Student: What is the target, and where does the binder sit?

Tutor: It is a DUF1659 domain-containing protein from Tissierellales. A nanobody covers one face of a helix and the neighbouring strands and loop. All the complexes here are computer models, so every outcome is a prediction rather than a measurement.

Student: The target sequence is MSLKEYKYESKMKLEFDGGMDGDKQITKFKTYGNIKPDTDNEKFYQVAGSISALQSLPLLKVKRIEEIELEEE

The starting nanobody is DVQLVESGGGLVQPGGSLRLSCAASGFTDSINLMGWFRQAPGKEREFIGAIDREDDLTFYAVSEKGRFTISRDNSKNTLYLQMNSLRPEDTAVYYCAAVSTSKLSGRLLAYWGQGTLVTVSS

The first step changes binder aspartate 52 to methionine, leucine 57 to asparagine and alanine 110 to valine. What happens?

Tutor: In CDR2, Asp52 forms a salt bridge with target Lys43, and Leu57 rests against target Ile35, Lys36 and Thr39. Ala110 in CDR3 grazes target Ala53 and Leu54. Predicted affinity is lower. Met52 and Val110 make nonpolar contacts and Asn57 hydrogen-bonds to Thr39, but these probably cannot repay the lost salt bridge and Ile35 packing.

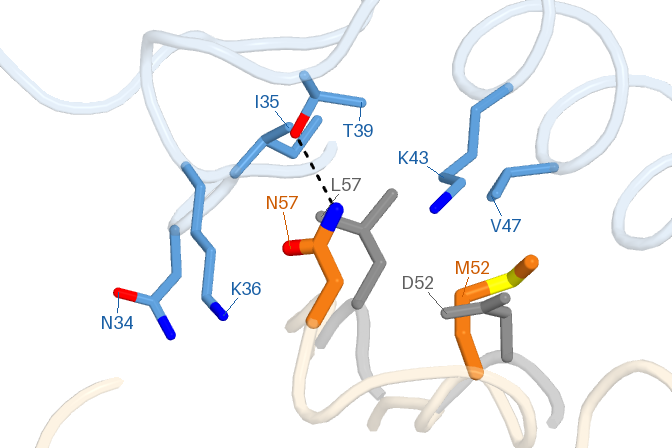
Leucine 57 to asparagine and aspartate 52 to methionine near target Ile35, Thr39 and Lys43, with old side chains gray, new ones orange and target residues blue. Each close-up shows one of several predicted models, with close polar atoms joined by dashes; the description keeps to bonds found in a majority of the models.

Student: What about aspartate 55 to glutamate?

Tutor: This CDR2 residue only brushes target Lys36 and Lys43. Predicted affinity is essentially unchanged. Glu55 finds no lasting partner, and the starting design remains the baseline.

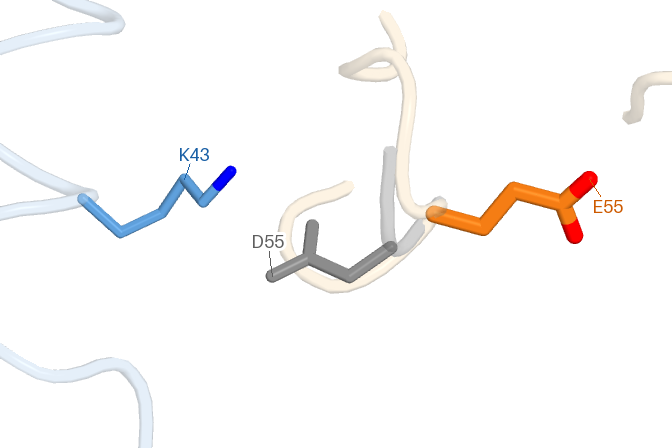
Aspartate 55 to glutamate, with target Lys43.

Student: And leucine 33 to valine, aspartate 55 to isoleucine and leucine 108 to threonine?

Tutor: Leu33 in CDR1 meets target Ser50, Leu108 in CDR3 meets target Ala53, and Asp55 is peripheral. The modelled interface deteriorates sharply. No reliable binding arrangement emerges, so contacts cannot explain why.

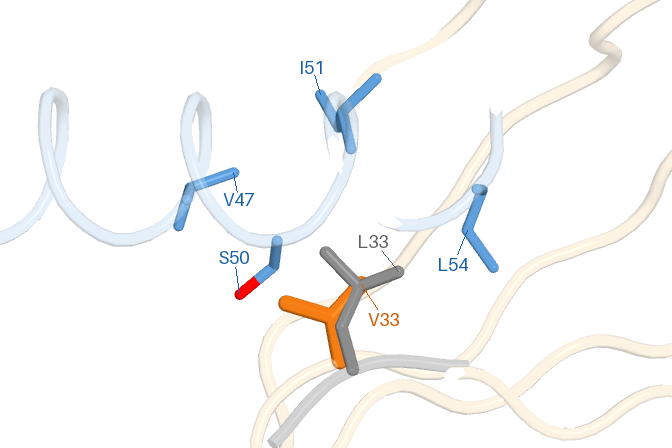
Leucine 33 to valine, with target Val47, Ser50, Ile51 and Leu54.

Student: How about leucine 33 to threonine with alanine 110 to glycine?

Tutor: Both face the target helix, Leu33 at Ser50 and Ala110 loosely at Ala53 and Leu54. Predicted affinity is lower. Thr33 hydrogen-bonds to Ser50, but binder Phe59 and Val62 lose contact with target Tyr32 and Thr31 respectively, which may cost more.

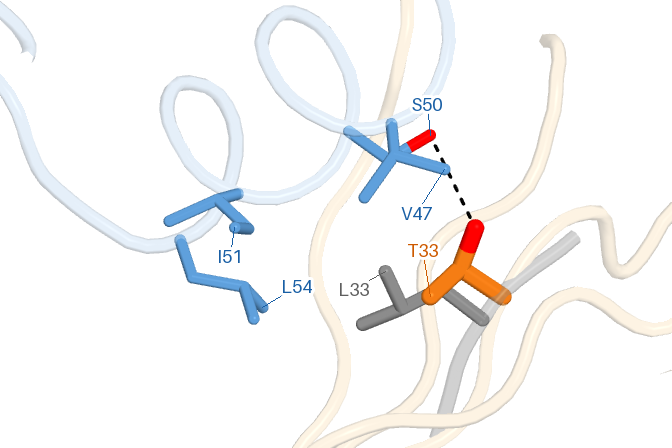
Leucine 33 to threonine, with target Ser50 and Ile51.

Student: What comes of glutamate 54 to aspartate and serine 102 to aspartate?

Tutor: Glu54 in CDR2 pairs with target Lys43, while Ser102 in CDR3 has no stable contact. The modelled interface improves, making this the baseline. Asp54 keeps the salt bridge and Asp102 stays unengaged. Binder Leu33 and framework Phe47 now reach target Ile51, and Leu57 reaches target Phe44. The shorter acid may allow closer seating, though neither substitution is tested alone.

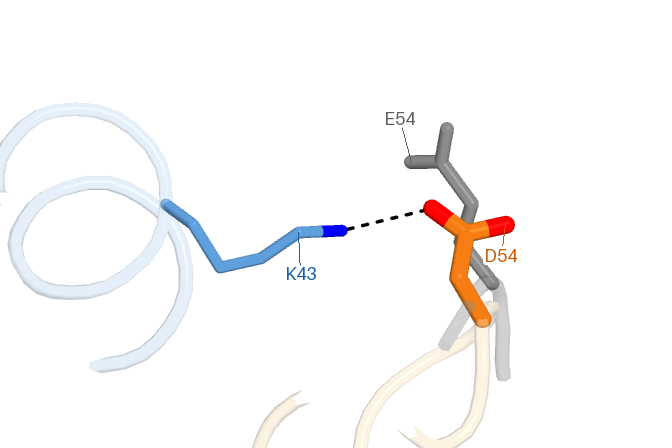
Glutamate 54 to aspartate, with target Lys43.

Student: And phenylalanine 59 to methionine?

Tutor: Phe59 in CDR2 lies against target Tyr32, Ile35, Val47 and Ile51. Predicted affinity is higher, and the substitution is kept. Met59 retains those partners and adds target Met12, probably because a flexible chain fits between strands and helix better than a rigid ring.

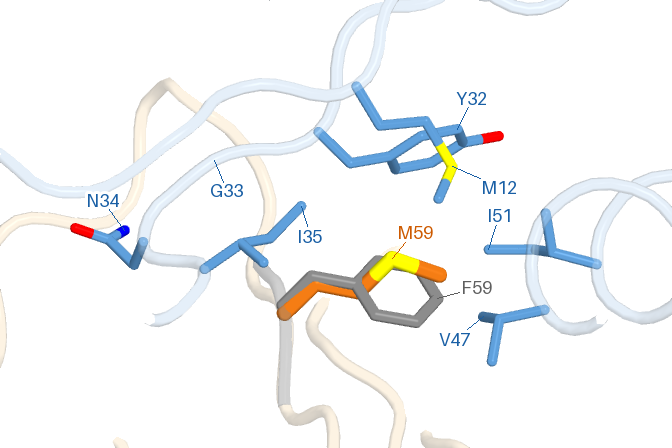
Phenylalanine 59 to methionine, with target Met12, Tyr32, Ile35, Val47 and Ile51.

Student: What about aspartate 54 to isoleucine with leucine 108 to aspartate?

Tutor: Asp54 pairs with target Lys43, and Leu108 touches target Ala53. The modelled interface deteriorates. Both replacements make only glancing contact. Binder Asp55 picks up a salt bridge to Lys43, apparently too little compensation.

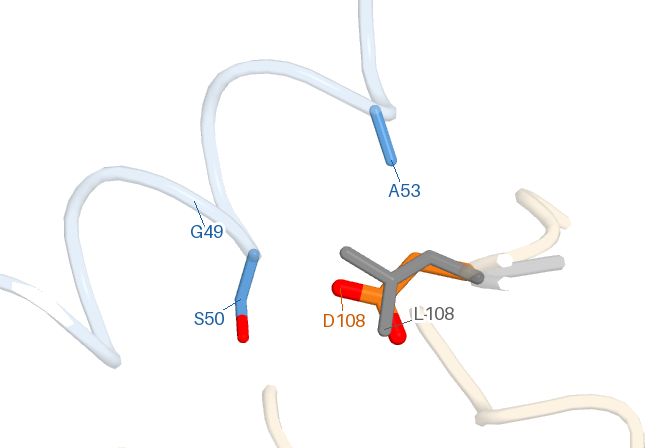
Leucine 108 to aspartate, with target Gly49, Ser50 and Ala53.

Student: And leucine 33 to serine, aspartate 56 to lysine and methionine 59 to phenylalanine?

Tutor: Leu33 covers target Ser50 and Ile51, Asp56 in CDR2 adjoins target Lys43, and Met59 fills the hydrophobic patch. Predicted affinity is far lower. The binder cannot be placed with confidence, so lost packing and repulsion between lysines are only possibilities.

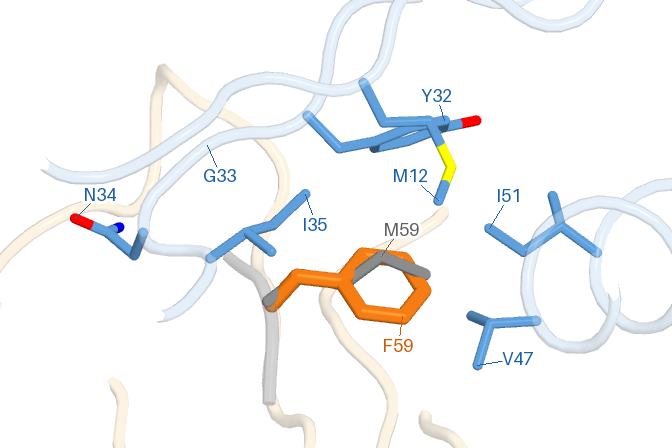
Methionine 59 to phenylalanine, with target Met12, Tyr32 and Ile51.

Student: How do threonine 58 to leucine and alanine 98 to tryptophan fare?

Tutor: Thr58 in CDR2 skims target Asn34 and Ile35, and Ala98 in CDR3 skims target Leu54. This step gives lower predicted affinity. Neither larger residue gains contact, and binder Phe47 and Val99 lose target Ile51 and Ala53 respectively, perhaps because the bulk displaces them.

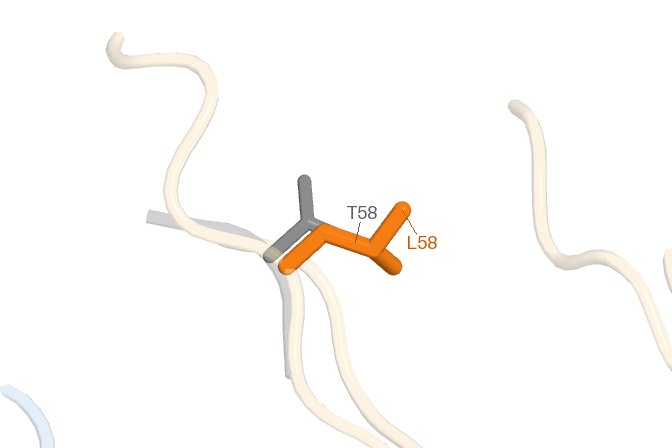
Threonine 58 to leucine, with no target residue near enough to draw.

Student: What about methionine 59 to isoleucine and alanine 110 to isoleucine?

Tutor: Met59 spans the patch from target Met12 to Val47, while Ala110 sits lightly by target Ala53 and Leu54. The modelled interface deteriorates greatly. Ile110 presses on Ala53, but Ile59 misses Val47, and packing around target Lys43 loosens. Branched side chains may fit poorly at either position.

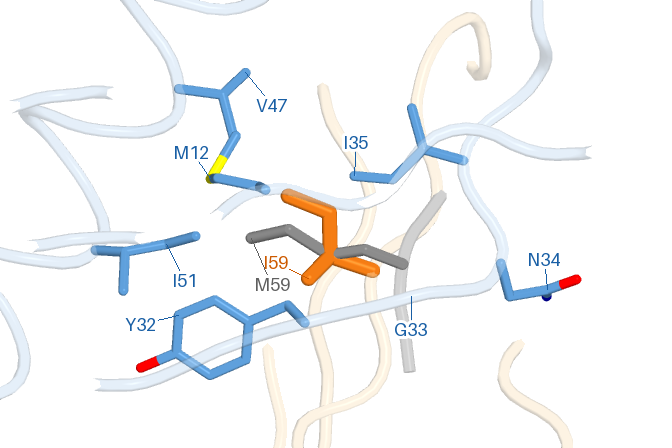
Methionine 59 to isoleucine, with target Met12, Ile35 and Val47.

Student: And asparagine 32 to valine, leucine 57 to aspartate and methionine 59 to phenylalanine?

Tutor: Binder Asn32 in CDR1 grazes target Ser50. Leu57 contacts target Ile35, Thr39, Lys43, Phe44 and Val47, beside Met59's patch. Predicted affinity is much lower. Val32 stays marginal, and Phe59 misses target Tyr32 and Ile51. Asp57 gains a salt bridge to target Lys36 and a hydrogen bond to Thr39, seemingly a poor exchange for hydrophobic packing.

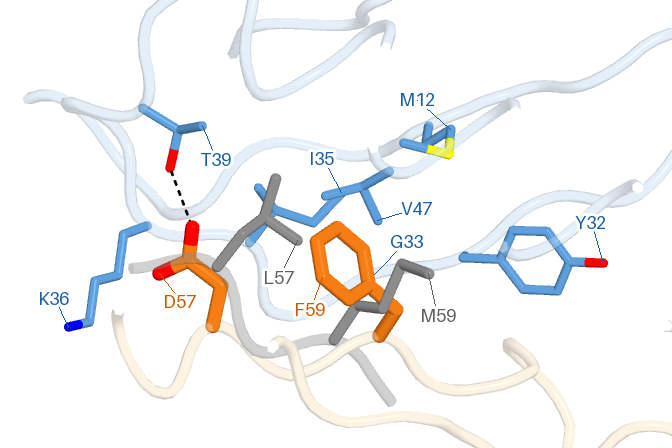
Methionine 59 to phenylalanine and leucine 57 to aspartate, with target Tyr32, Lys36 and Thr39.

Student: What does aspartate 56 to threonine do?

Tutor: Asp56 lies against target Lys43. The modelled interface holds about level, and the baseline stays. Thr56 only brushes target Thr39 and Lys43, suggesting this acid is dispensable.

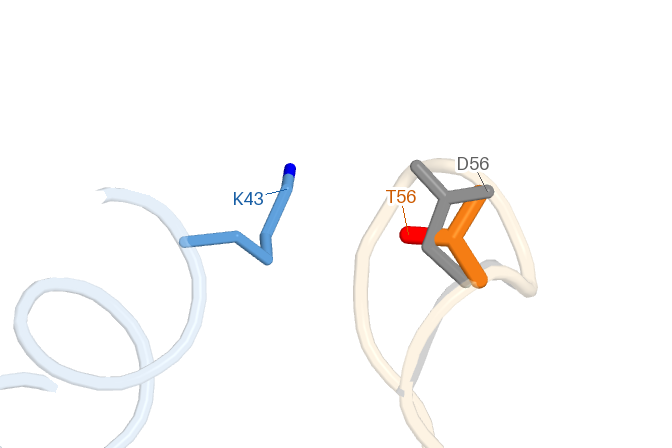
Aspartate 56 to threonine, with target Lys43.

Student: And leucine 57 to aspartate, methionine 59 to phenylalanine and valine 99 to alanine?

Tutor: Leu57 and Met59 share target Ile35 and Val47, while Val99 in CDR3 covers target Ser50, Ala53 and Leu54. Far lower predicted affinity follows. Asp57 again pairs with target Lys36, Phe59 covers less, Ala99 loses Ala53, and binder Asp54 loses its salt bridge. Reduced nonpolar contact probably contributes.

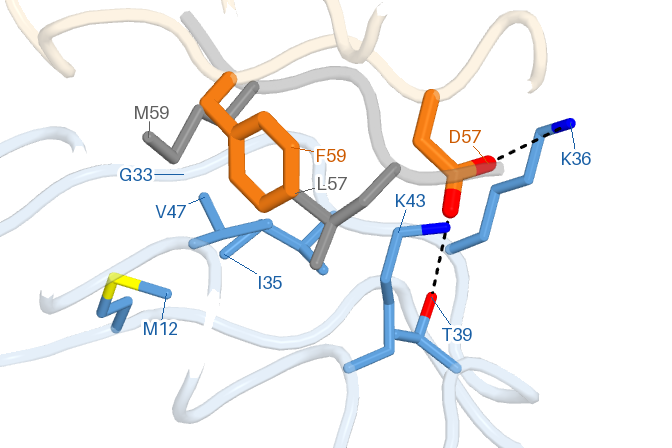
Methionine 59 to phenylalanine and leucine 57 to aspartate, with target Ile35, Lys36 and Lys43.

Student: How about aspartate 54 to tyrosine with valine 99 to alanine?

Tutor: Both hold the target helix, Asp54 at Lys43 and Val99 around Ala53. The modelled interface deteriorates severely. Tyr54 cannot form the salt bridge and Ala99 falls short of Ala53, which plausibly loosens both ends.

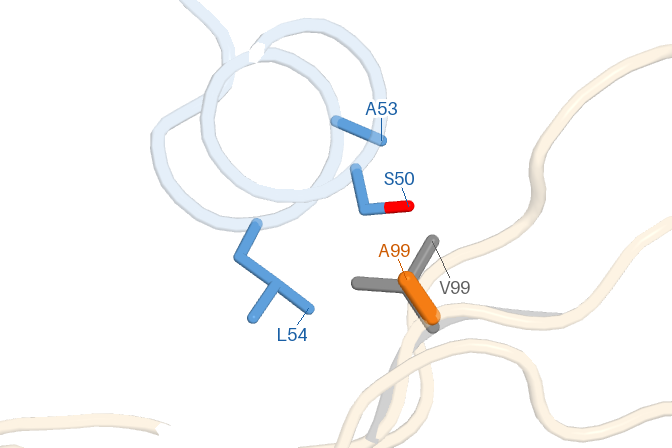
Valine 99 to alanine, with target Ser50, Ala53 and Leu54.

Student: What about asparagine 32 to arginine, aspartate 52 to tyrosine and threonine 58 to arginine?

Tutor: Asp52 pairs with target Lys43, while Asn32 and Thr58 skim target Ser50 and the loop respectively. Predicted affinity is lower. Tyr52 leans on target Lys43 and Val47, and the arginines hardly engage. Losing an acid while adding positive charge probably suits Lys43 poorly.

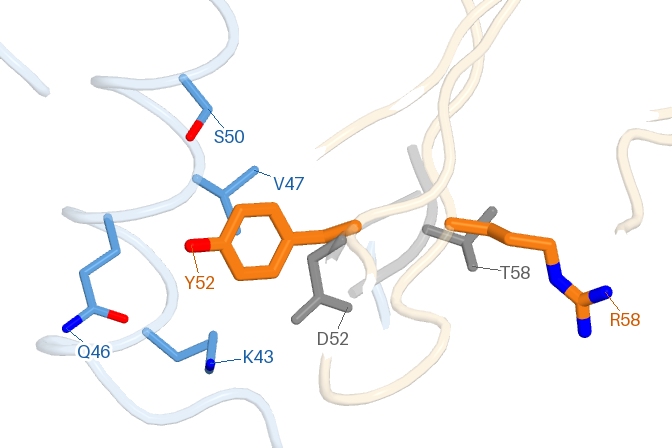
Aspartate 52 to tyrosine and threonine 58 to arginine, with target Lys43 and Val47.

Student: And leucine 57 to phenylalanine, leucine 104 to arginine and alanine 110 to glycine?

Tutor: Leu57 touches target Ile35, Thr39, Lys43, Phe44 and Val47. In CDR3, Leu104 has no regular partner and Ala110 grazes the helix. The modelled interface improves, and all three enter the baseline. Phe57 keeps the same partners, Arg104 stays free and Gly110 remains marginal. The ring may fill its space better, but the contacts do not show which substitution helps.

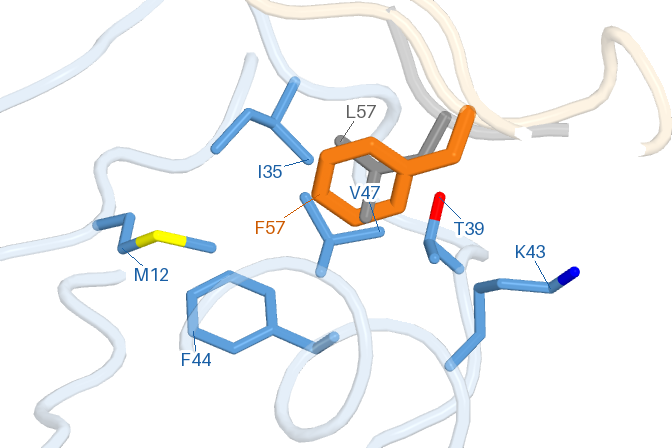
Leucine 57 to phenylalanine, with target Ile35, Thr39, Lys43, Phe44 and Val47.

Student: Which design is best overall?

Tutor: This baseline, carrying Asp54, Phe57, Met59, Asp102, Arg104 and Gly110. Its interface is confidently modelled, and its predicted affinity is far higher than at the start.

Its sequence is DVQLVESGGGLVQPGGSLRLSCAASGFTDSINLMGWFRQAPGKEREFIGAIDRDDDFTMYAVSEKGRFTISRDNSKNTLYLQMNSLRPEDTAVYYCAAVSTDKRSGRLLGYWGQGTLVTVSS

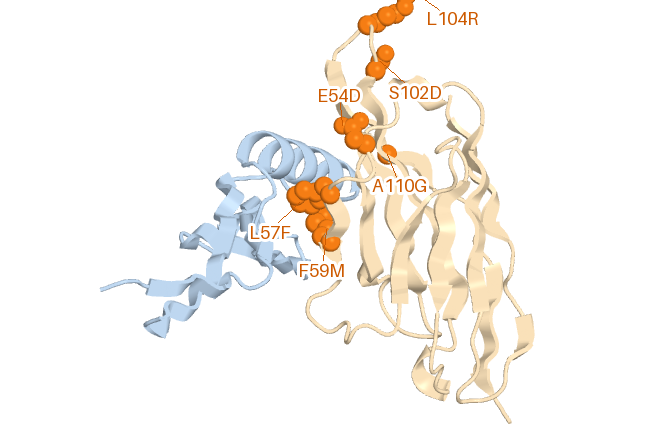
The whole final complex, with the target pale blue, the binder pale orange and side chains that differ from the start as orange spheres.

Student: So what does this target want from a binder?

Tutor: The predictions favor a hydrophobic CDR2 core: flexible Met59 reaching target Met12, Tyr32 and Ile51, and a large nonpolar residue at 57 against target Ile35, Phe44 and Val47. Beside it, they favor acids at binder 52 and 54 for target Lys43. Only Met59's benefit is isolated by a single substitution.

Binder Leu33 and Val99 cover the helix around target Ser50. Unvaried binder Phe37, Ala97 and Trp112 surround target Leu54, while Tyr60 makes a backbone hydrogen bond to target Gly33.

The predictions disfavor designs with polar residues at binder 57, phenylalanine or isoleucine at 59, smaller side chains at 33 or 99, or an acid removed from 52 or 54.